The binder covers a patch of strands and loops on a BACON domain-containing protein from Bacteroidota, where aromatic and aliphatic side chains lie among charged ones. The binder is a nanobody, numbered sequentially along its chain. Every structure and binding outcome here is computed, not measured.

Target: MWKYFMIILTAMCCVCCKEKNTLPLKISTRQIEVAKAGGEYNVTITGDKWWLLPYVMIDRKYIDEVKVSYEGEGNKKLPVKIEGEWFTLLQKDNETLYIKIAGNDTGKDRTLLILLQSYNYFPDVLVIQKGK

Starting nanobody: QVQLVESGGGLVQAGGSLRLSCAASGSNDILFLMGWYRQAPGKQRELVAVIGNAGYTFYADSVEGRSTISSDNAKNTVYLQLSSLKPEDTAVYYCNAEYFSVTEIGKRLDYWGQGTQVTVSS

The two are predicted to dock like this:
Amino acid sequence: MWKYFMIILTAMCCVCCKEKNTLPLKISTRQIEVAKAGGEYNVTITGDKWWLLPYVMIDRKYIDEVKVSYEGEGNKKLPVKIEGEWFTLLQKDNETLYIKIAGNDTGKDRTLLILLQSYNYFPDVLVIQKGK
Amino acid sequence: QVQLVESGGGLVQAGGSLRLSCAASGSNDILFLMGWYRQAPGKQRELVAVIGNAGYTFYADSVEGRSTISSDNAKNTVYLQLSSLKPEDTAVYYCNAEYFSVTEIGKRLDYWGQGTQVTVSS
Repeated sequence: MWKYFMIILTAMCCVCCKEKNTLPLKISTRQIEVAKAGGEYNVTITGDKWWLLPYVMIDRKYIDEVKVSYEGEGNKKLPVKIEGEWFTLLQKDNETLYIKIAGNDTGKDRTLLILLQSYNYFPDVLVIQKGK
Repeated sequence: QVQLVESGGGLVQAGGSLRLSCAASGSNDILFLMGWYRQAPGKQRELVAVIGNAGYTFYADSVEGRSTISSDNAKNTVYLQLSSLKPEDTAVYYCNAEYFSVTEIGKRLDYWGQGTQVTVSS
């Protein structure tokens, strides 16, 4: 008598968009608030292989004028370190993103969006630094 | 209003090639990622290939070596060249575009095309 066949999976719209598990990585924080003086931070990233993209966003603008260091061979080289004017990003090991932020003497808050990749998953970590 | 306009699908014999294109328009947000997904009858939608703003790519295993994704950033257009096509490549191919919002820091916006049919005959 029960006519249930309630279809469960129309809600899979968001999941179906990527066709892998929706979150193949576990990232210990996706947002870091940094004092004017700067600091050093570690983000733990587990679950699968990941790597830095060789560009960032600063104040919502793409910035590719950064120094990128690569590891690997041939066309399998992957970015492991990015150095900008006021930040250093390093894949310290397979589970650790190291972030160094210099002091902010601009008088204004600034943002850095760190872009990552794990196969077809492209997560990010947002850094917000106070200017005062 | 974001629009994704897909083209290039059709009927092709096994071993043949097709080039799909998708043009994104209608947003001042920051285009971050474009890609192609496909769905065969009775199957889940699956990734085919994606390309990031700076040209970084990823291909599903099933099409690696037989496909090339590329972009023309000036036209907000992505292309998927498929070669050595097999009957199992028969599916509706969907364009996807992801943007970062210009008004909300860190917010992503995700859009899909209507799909274009690719049919590979044996």

Each step mutates the parent, the best design so far. Mutations always belong to the binder, and their contact partners to the target.

Can we order G52F+A54F+F58Y without worrying about losing binding? In CDR2, Gly52 grazes target Tyr55, Ala54 rests against it, and Phe58 lies on Tyr119 and Asn120.

Result: Yes, predicted binding improves greatly, and this becomes the parent. Phe52 meets target Leu53 and Phe122, Phe54 spans Leu53, Pro54, Tyr55 and Tyr62, and Tyr58 reaches Trp51, Gln117 and Tyr119. The added rings probably bury more hydrophobic surface, though no single mutation can take the credit.

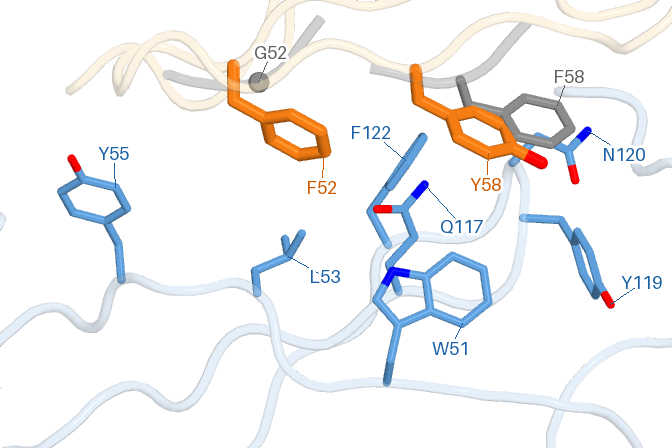
F58Y and G52F near target Trp51, Leu53, Tyr119 and Phe122, with old side chains gray, new ones orange and target residues blue. The close-ups each come from a single predicted structure, whose polar contacts are dashed; the text follows the consensus of the predictions, so the two can differ.

Does N53P+E98R outperform the parent? Asn53 in CDR2 touches target Tyr62, while Glu98 in CDR3 has no stable partner.

Result: No, it is predicted to underperform. Pro53 keeps Tyr62, and Arg98 bonds to target Asp124 and the Phe122 backbone, but the pose shifts and CDR1 loses contacts. Binder Arg108 uses those same partners in the parent, so the arginines may compete.

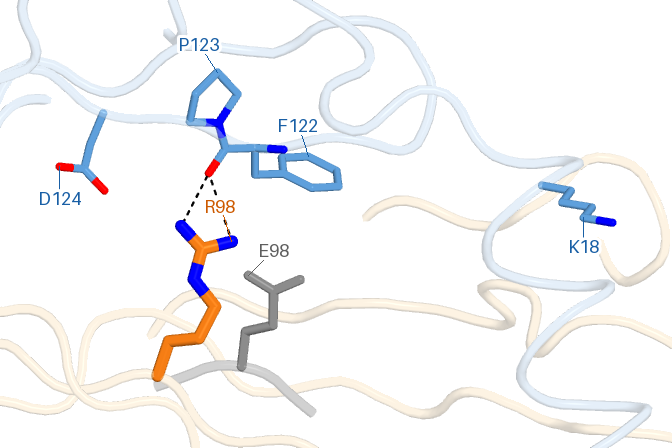
E98R beside target Phe122, Pro123 and Asp124.

How does predicted affinity change with L31I+V50R+G106L? Leu31 in CDR1 makes a backbone hydrogen bond to target Tyr62, Val50 in CDR2 touches Phe122, and Gly106 in CDR3 has no regular contact.

Result: It falls steeply, and no reliable pose emerges. Forcing a charge against Phe122 could be costly, as could losing a flexible glycine.

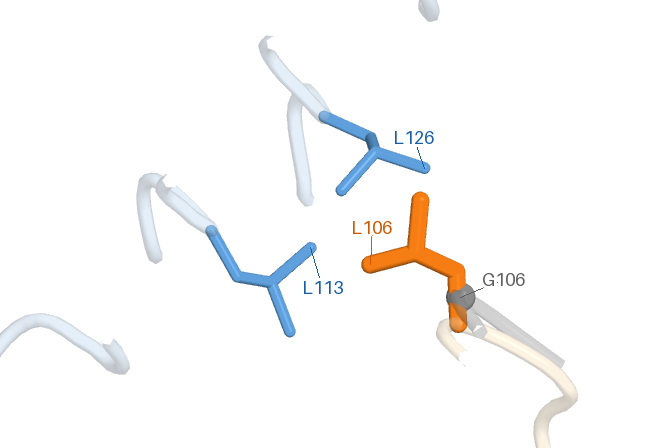
G106L overlaid on the parent's pose, near target Leu113 and Leu126.

Would L33F+Y58F+F100S strengthen the grip? Leu33 in CDR1 sits on target Phe122, Tyr58 on Trp51, Gln117 and Tyr119, and Phe100 in CDR3 on Met57, Leu113 and Leu115.

Result: No, the modelled grip is far weaker, with no dependable placement. Serine cannot cover a hydrophobic patch as phenylalanine does, making F100S a suspect, although it is not tested alone.

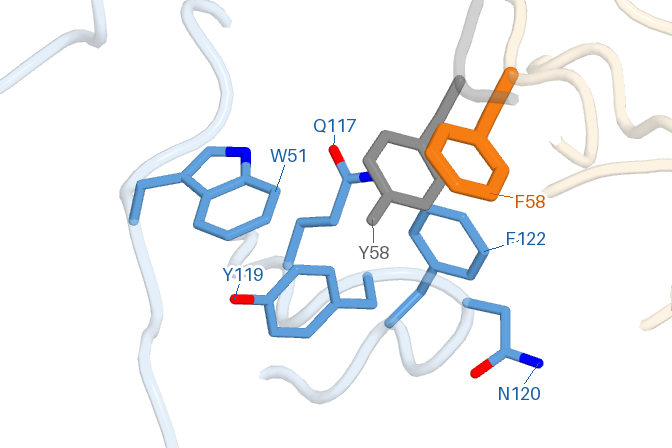
Y58F near target Trp51, Gln117 and Tyr119.

Does I105W damage binding? Ile105 in CDR3 nestles against target Arg60, Thr111 and Leu126.

Result: It does; predicted binding suffers badly, and the complex becomes uncertain. This mutation acts alone, and tryptophan is probably too bulky for a space that suits isoleucine.

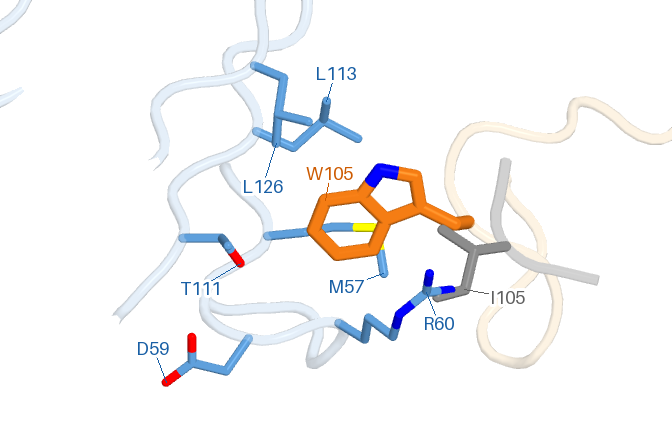
I105W among target Arg60, Thr111 and Leu126.

Can we order F32Y+F54A+F100L without risking binding? Phe32 in CDR1 contacts target Leu53, Leu115 and Phe122. Phe54 covers Leu53, Pro54, Tyr55 and Tyr62, and Phe100 covers Met57, Leu113 and Leu115.

Result: No, predicted binding drops sharply. In a shifted pose, Tyr32 hydrogen-bonds to target Tyr62 and Asp124, Ala54 keeps only Tyr62, and Leu100 misses Leu115. The new polar bonds apparently cannot repay the lost packing.

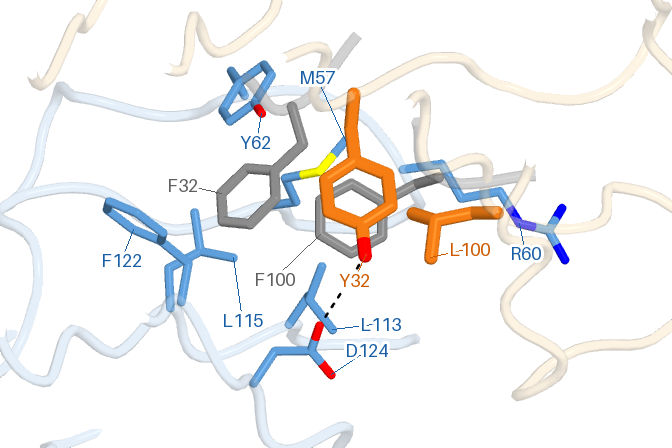
F32Y and F100L near target Met57, Tyr62, Leu113 and Asp124.

Does I30F+N53D bind better than the parent? Ile30 in CDR1 lies against target Met57, Arg60 and Tyr62, and Asn53 also touches Tyr62.

Result: No, it is predicted to do far worse. The nanobody docks differently, with Phe30 on target Tyr55 and Tyr62, and Asp53 hydrogen-bonded to Tyr55. The ring may not fit where isoleucine did, or the new charge may be unwelcome.

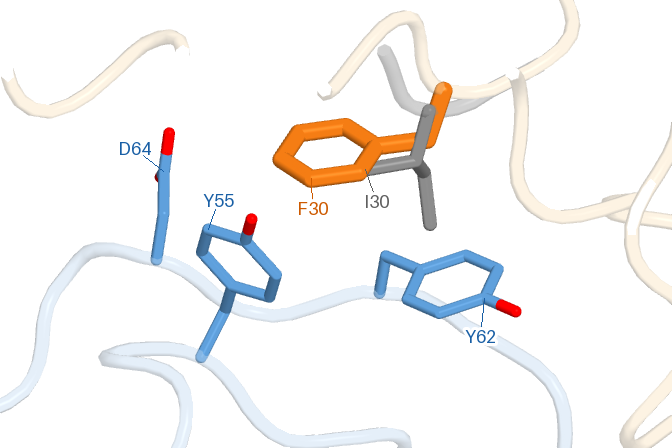
I30F near target Tyr55, Tyr62 and Asp64, with the parent overlaid on the variant's pose.

What happens to predicted affinity with L31I+N53W? Both old residues meet target Tyr62, Leu31 through a backbone hydrogen bond and Asn53 by packing.

Result: It falls. Ile31 preserves the bond, which needs no particular side chain, while Trp53 only brushes Tyr62. The large ring seems to find nothing to fill.

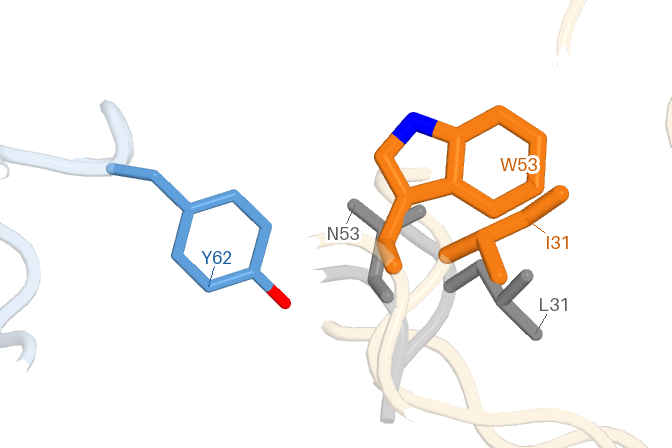
L31I and N53W beside target Tyr62.

Would I30A+R108K+D110Y tighten the hold? Ile30 touches target Met57, Arg60 and Tyr62. In CDR3, Arg108 bonds to the Phe122 backbone and forms a salt bridge with Asp124, while Asp110 has no lasting partner.

Result: No, the computed hold weakens greatly. Lys108 keeps both interactions and Tyr110 gains none, but Ala30 scarcely reaches Met57 and Tyr62. Lost packing at position 30 is the most visible explanation.

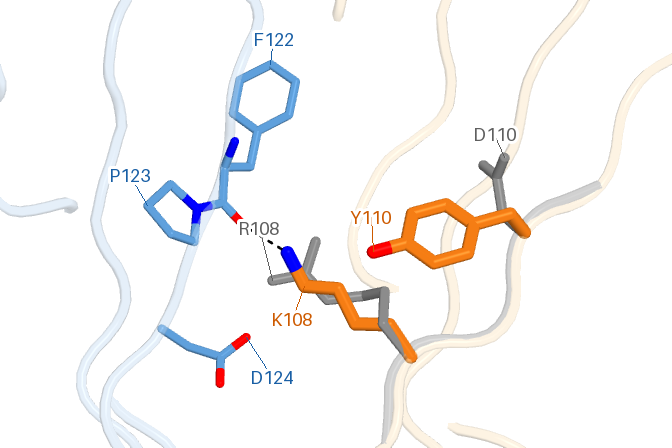
R108K and D110Y with target Phe122, Pro123 and Asp124, the parent overlaid on the variant's pose.

Does F52W+Y56F+D110A harm binding? Phe52 rests on target Leu53 and Phe122, Tyr56 in CDR2 touches Leu53, and Asp110 makes no consistent contact.

Result: It does; predicted binding suffers severely, with no trustworthy pose. Tryptophan may overfill position 52, but either companion mutation could contribute.

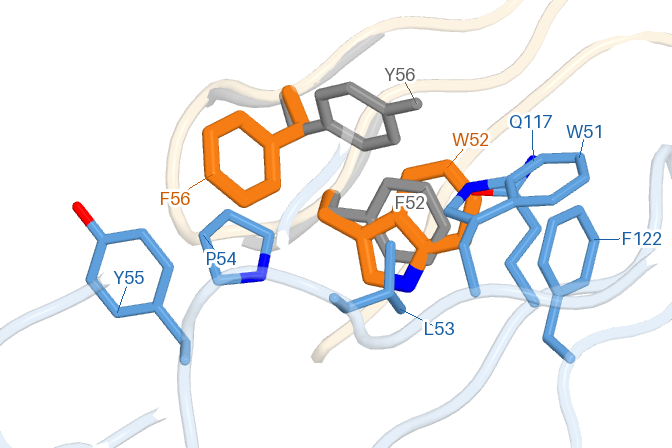
Y56F and F52W overlaid on the parent's pose, near target Leu53, Pro54 and Phe122.

Can we order K107R and expect to keep binding? Lys107 in CDR3 has no steady hold on the target.

Result: No, predicted binding drops steeply, and the pose is unresolved. The charge is unchanged, and the contacts do not explain the loss.

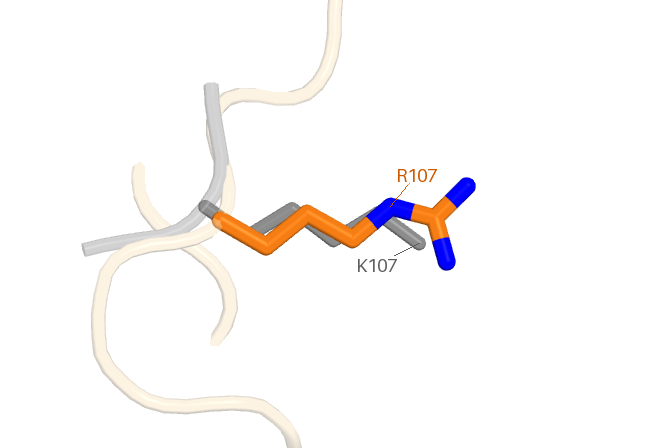
K107R, with no target residue close enough to draw.

Does F32Y alone outperform the parent? Phe32 sits among target Leu53, Leu115 and Phe122.

Result: No, it is predicted to underperform badly, without a convincing pose. The added hydroxyl probably suits these nonpolar neighbors poorly, consistent with Tyr32 finding other partners in the earlier triple mutant.

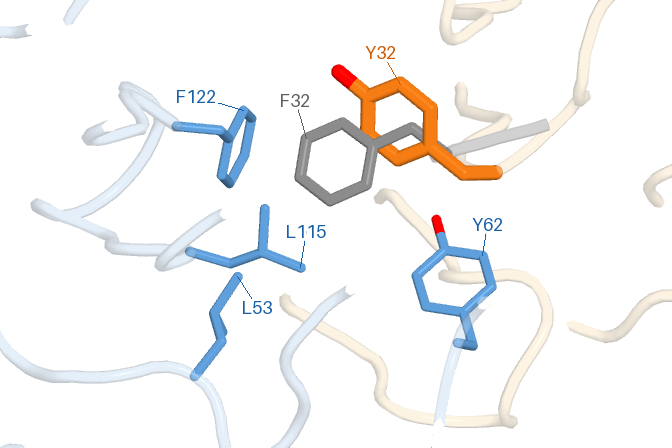
F32Y overlaid on the parent's pose, among target Leu53, Leu115 and Phe122.

How does predicted affinity respond to N53P+R108Q? Asn53 leans on target Tyr62, and Arg108 engages Asp124 and the Phe122 backbone.

Result: It rises, and this becomes the parent. Pro53 packs against target Tyr55 and Tyr62, while Gln108 hydrogen-bonds to both of the arginine's partners. Binder Tyr37 gains Asn120 and Phe54 gains Ile63, although Val50 leaves Phe122. Proline may steady CDR2, but it also appeared in a losing pair, so the credit stays shared.

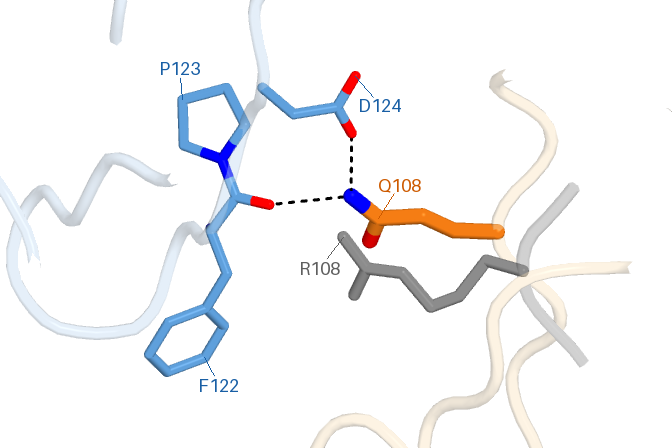
R108Q beside target Phe122, Pro123 and Asp124.

Would F54Y+N96D strengthen the grip? Phe54 now covers target Tyr55, Tyr62, Ile63 and Asp64, and Asn96 in CDR3 hydrogen-bonds to Lys20.

Result: No, the predicted grip is much weaker. The pose moves, Tyr54 bonds to the Tyr62 backbone but leaves Tyr55 and Ile63, and Asp96 loses Lys20. Again, a new hydrogen bond seems a poor trade for packing.

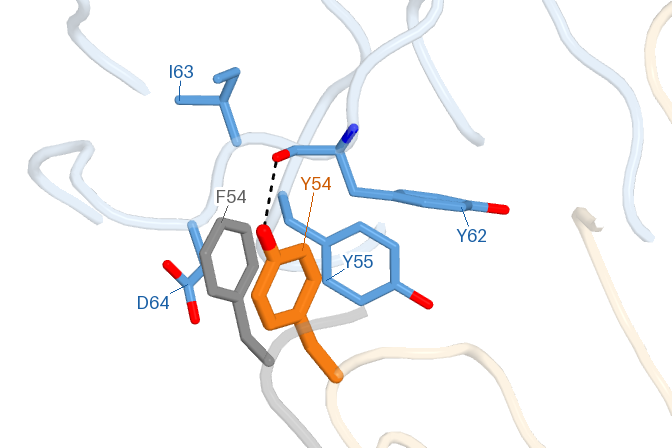
F54Y among target Tyr55, Tyr62, Ile63 and Asp64.

Does L33S+V102L damage binding? Leu33 touches target Phe122, and Val102 in CDR3 makes a backbone hydrogen bond to Arg60.

Result: It does; modelled binding suffers heavily. Ser33 loses contact, and Leu102 lies on target Tyr62 in a displaced pose. Uncovering Phe122 and giving up the Arg60 bond may both matter.

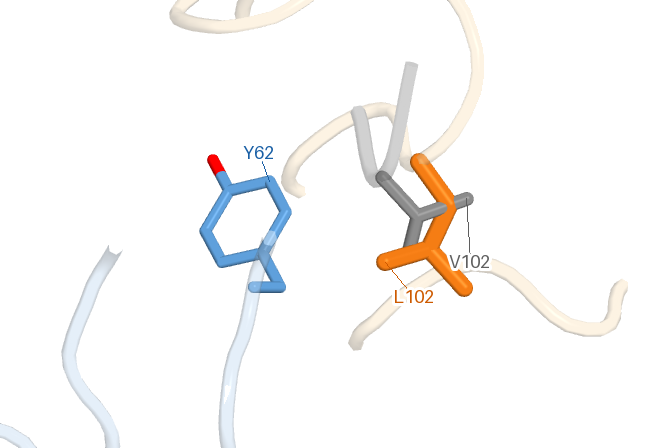
V102L near target Tyr62, with the parent overlaid on the variant's pose.

Can we safely order L31F+F54E? Leu31 holds target Tyr62 by a backbone hydrogen bond, and Phe54 lies across Tyr55, Tyr62, Ile63 and Asp64.

Result: No, predicted binding drops a long way. In a different pose, Phe31 has no stable partner and Glu54 ends up at target Phe122. A carboxylate is probably ill suited to the original, largely hydrophobic site beside Asp64.

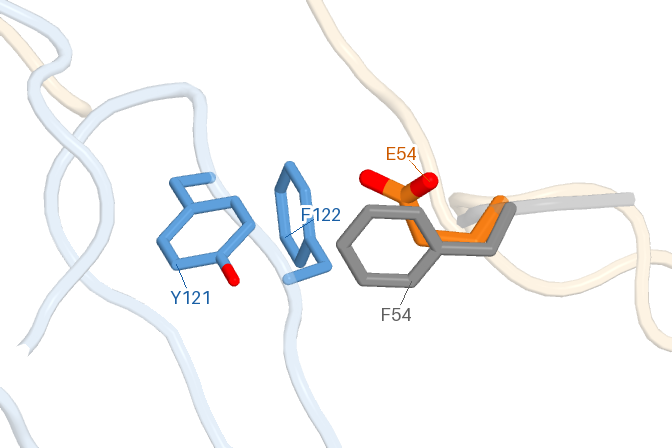
F54E near target Tyr121 and Phe122, with the parent overlaid on the variant's pose.

Does E98R alone outperform the parent? Glu98 now packs against target Lys20 and forms a salt bridge with it.

Result: Yes, it is predicted to outperform, and it is kept. Arg98 merely skims target Phe122, and the links to Lys20 disappear, so the contacts do not explain the gain. Unlike the earlier attempt, this one has glutamine at 108, which may spare Arg98 a competing positive charge.

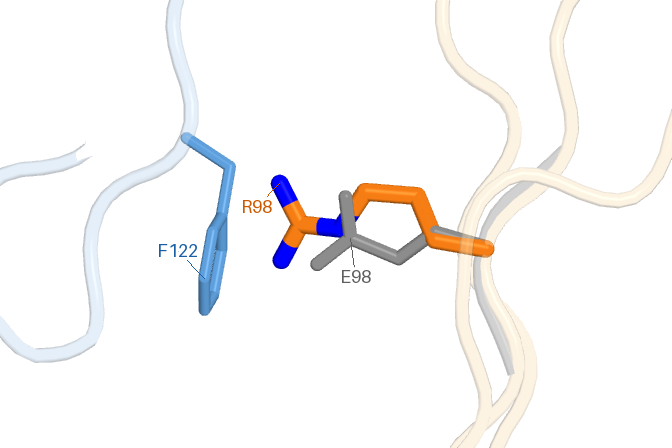
E98R near target Phe122, with the parent overlaid on the variant's pose.

The best design therefore carries G52F+N53P+A54F+F58Y+E98R+R108Q. It is predicted to bind far better than the start, and its modelled interface is confident.

Final nanobody: QVQLVESGGGLVQAGGSLRLSCAASGSNDILFLMGWYRQAPGKQRELVAVIFPFGYTYYADSVEGRSTISSDNAKNTVYLQLSSLKPEDTAVYYCNARYFSVTEIGKQLDYWGQGTQVTVSS

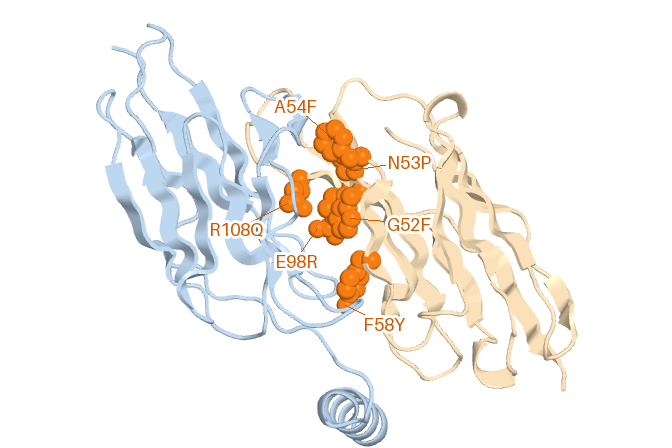
The final complex, target pale blue and binder pale orange, with side chains that differ from the start as orange spheres.

So what does this target want? The predictions favor closely fitted hydrophobic cover: binder Phe32, Leu33 and Phe52 around target Phe122, Pro53 and Phe54 against Tyr55 and Tyr62, Tyr58 by Trp51 and Tyr119, and Phe100 over Met57, Leu113 and Leu115. Isoleucines at binder positions 30 and 105 flank target Arg60.

Among polar contacts, the favored design keeps backbone hydrogen bonds from binder Leu31 to target Tyr62 and from Val102 to Arg60. Neutral Gln108 suffices at target Asp124, and Arg98 is favored in its company.

The predictions argue against a hydroxyl at binder position 32, tryptophan at 105 and arginine at 107, each tested alone. Less certainly, since these came in combinations, they disfavor arginines at both 98 and 108, tryptophan at 52 or 53, and smaller or more polar replacements at 30, 33, 54 and 100.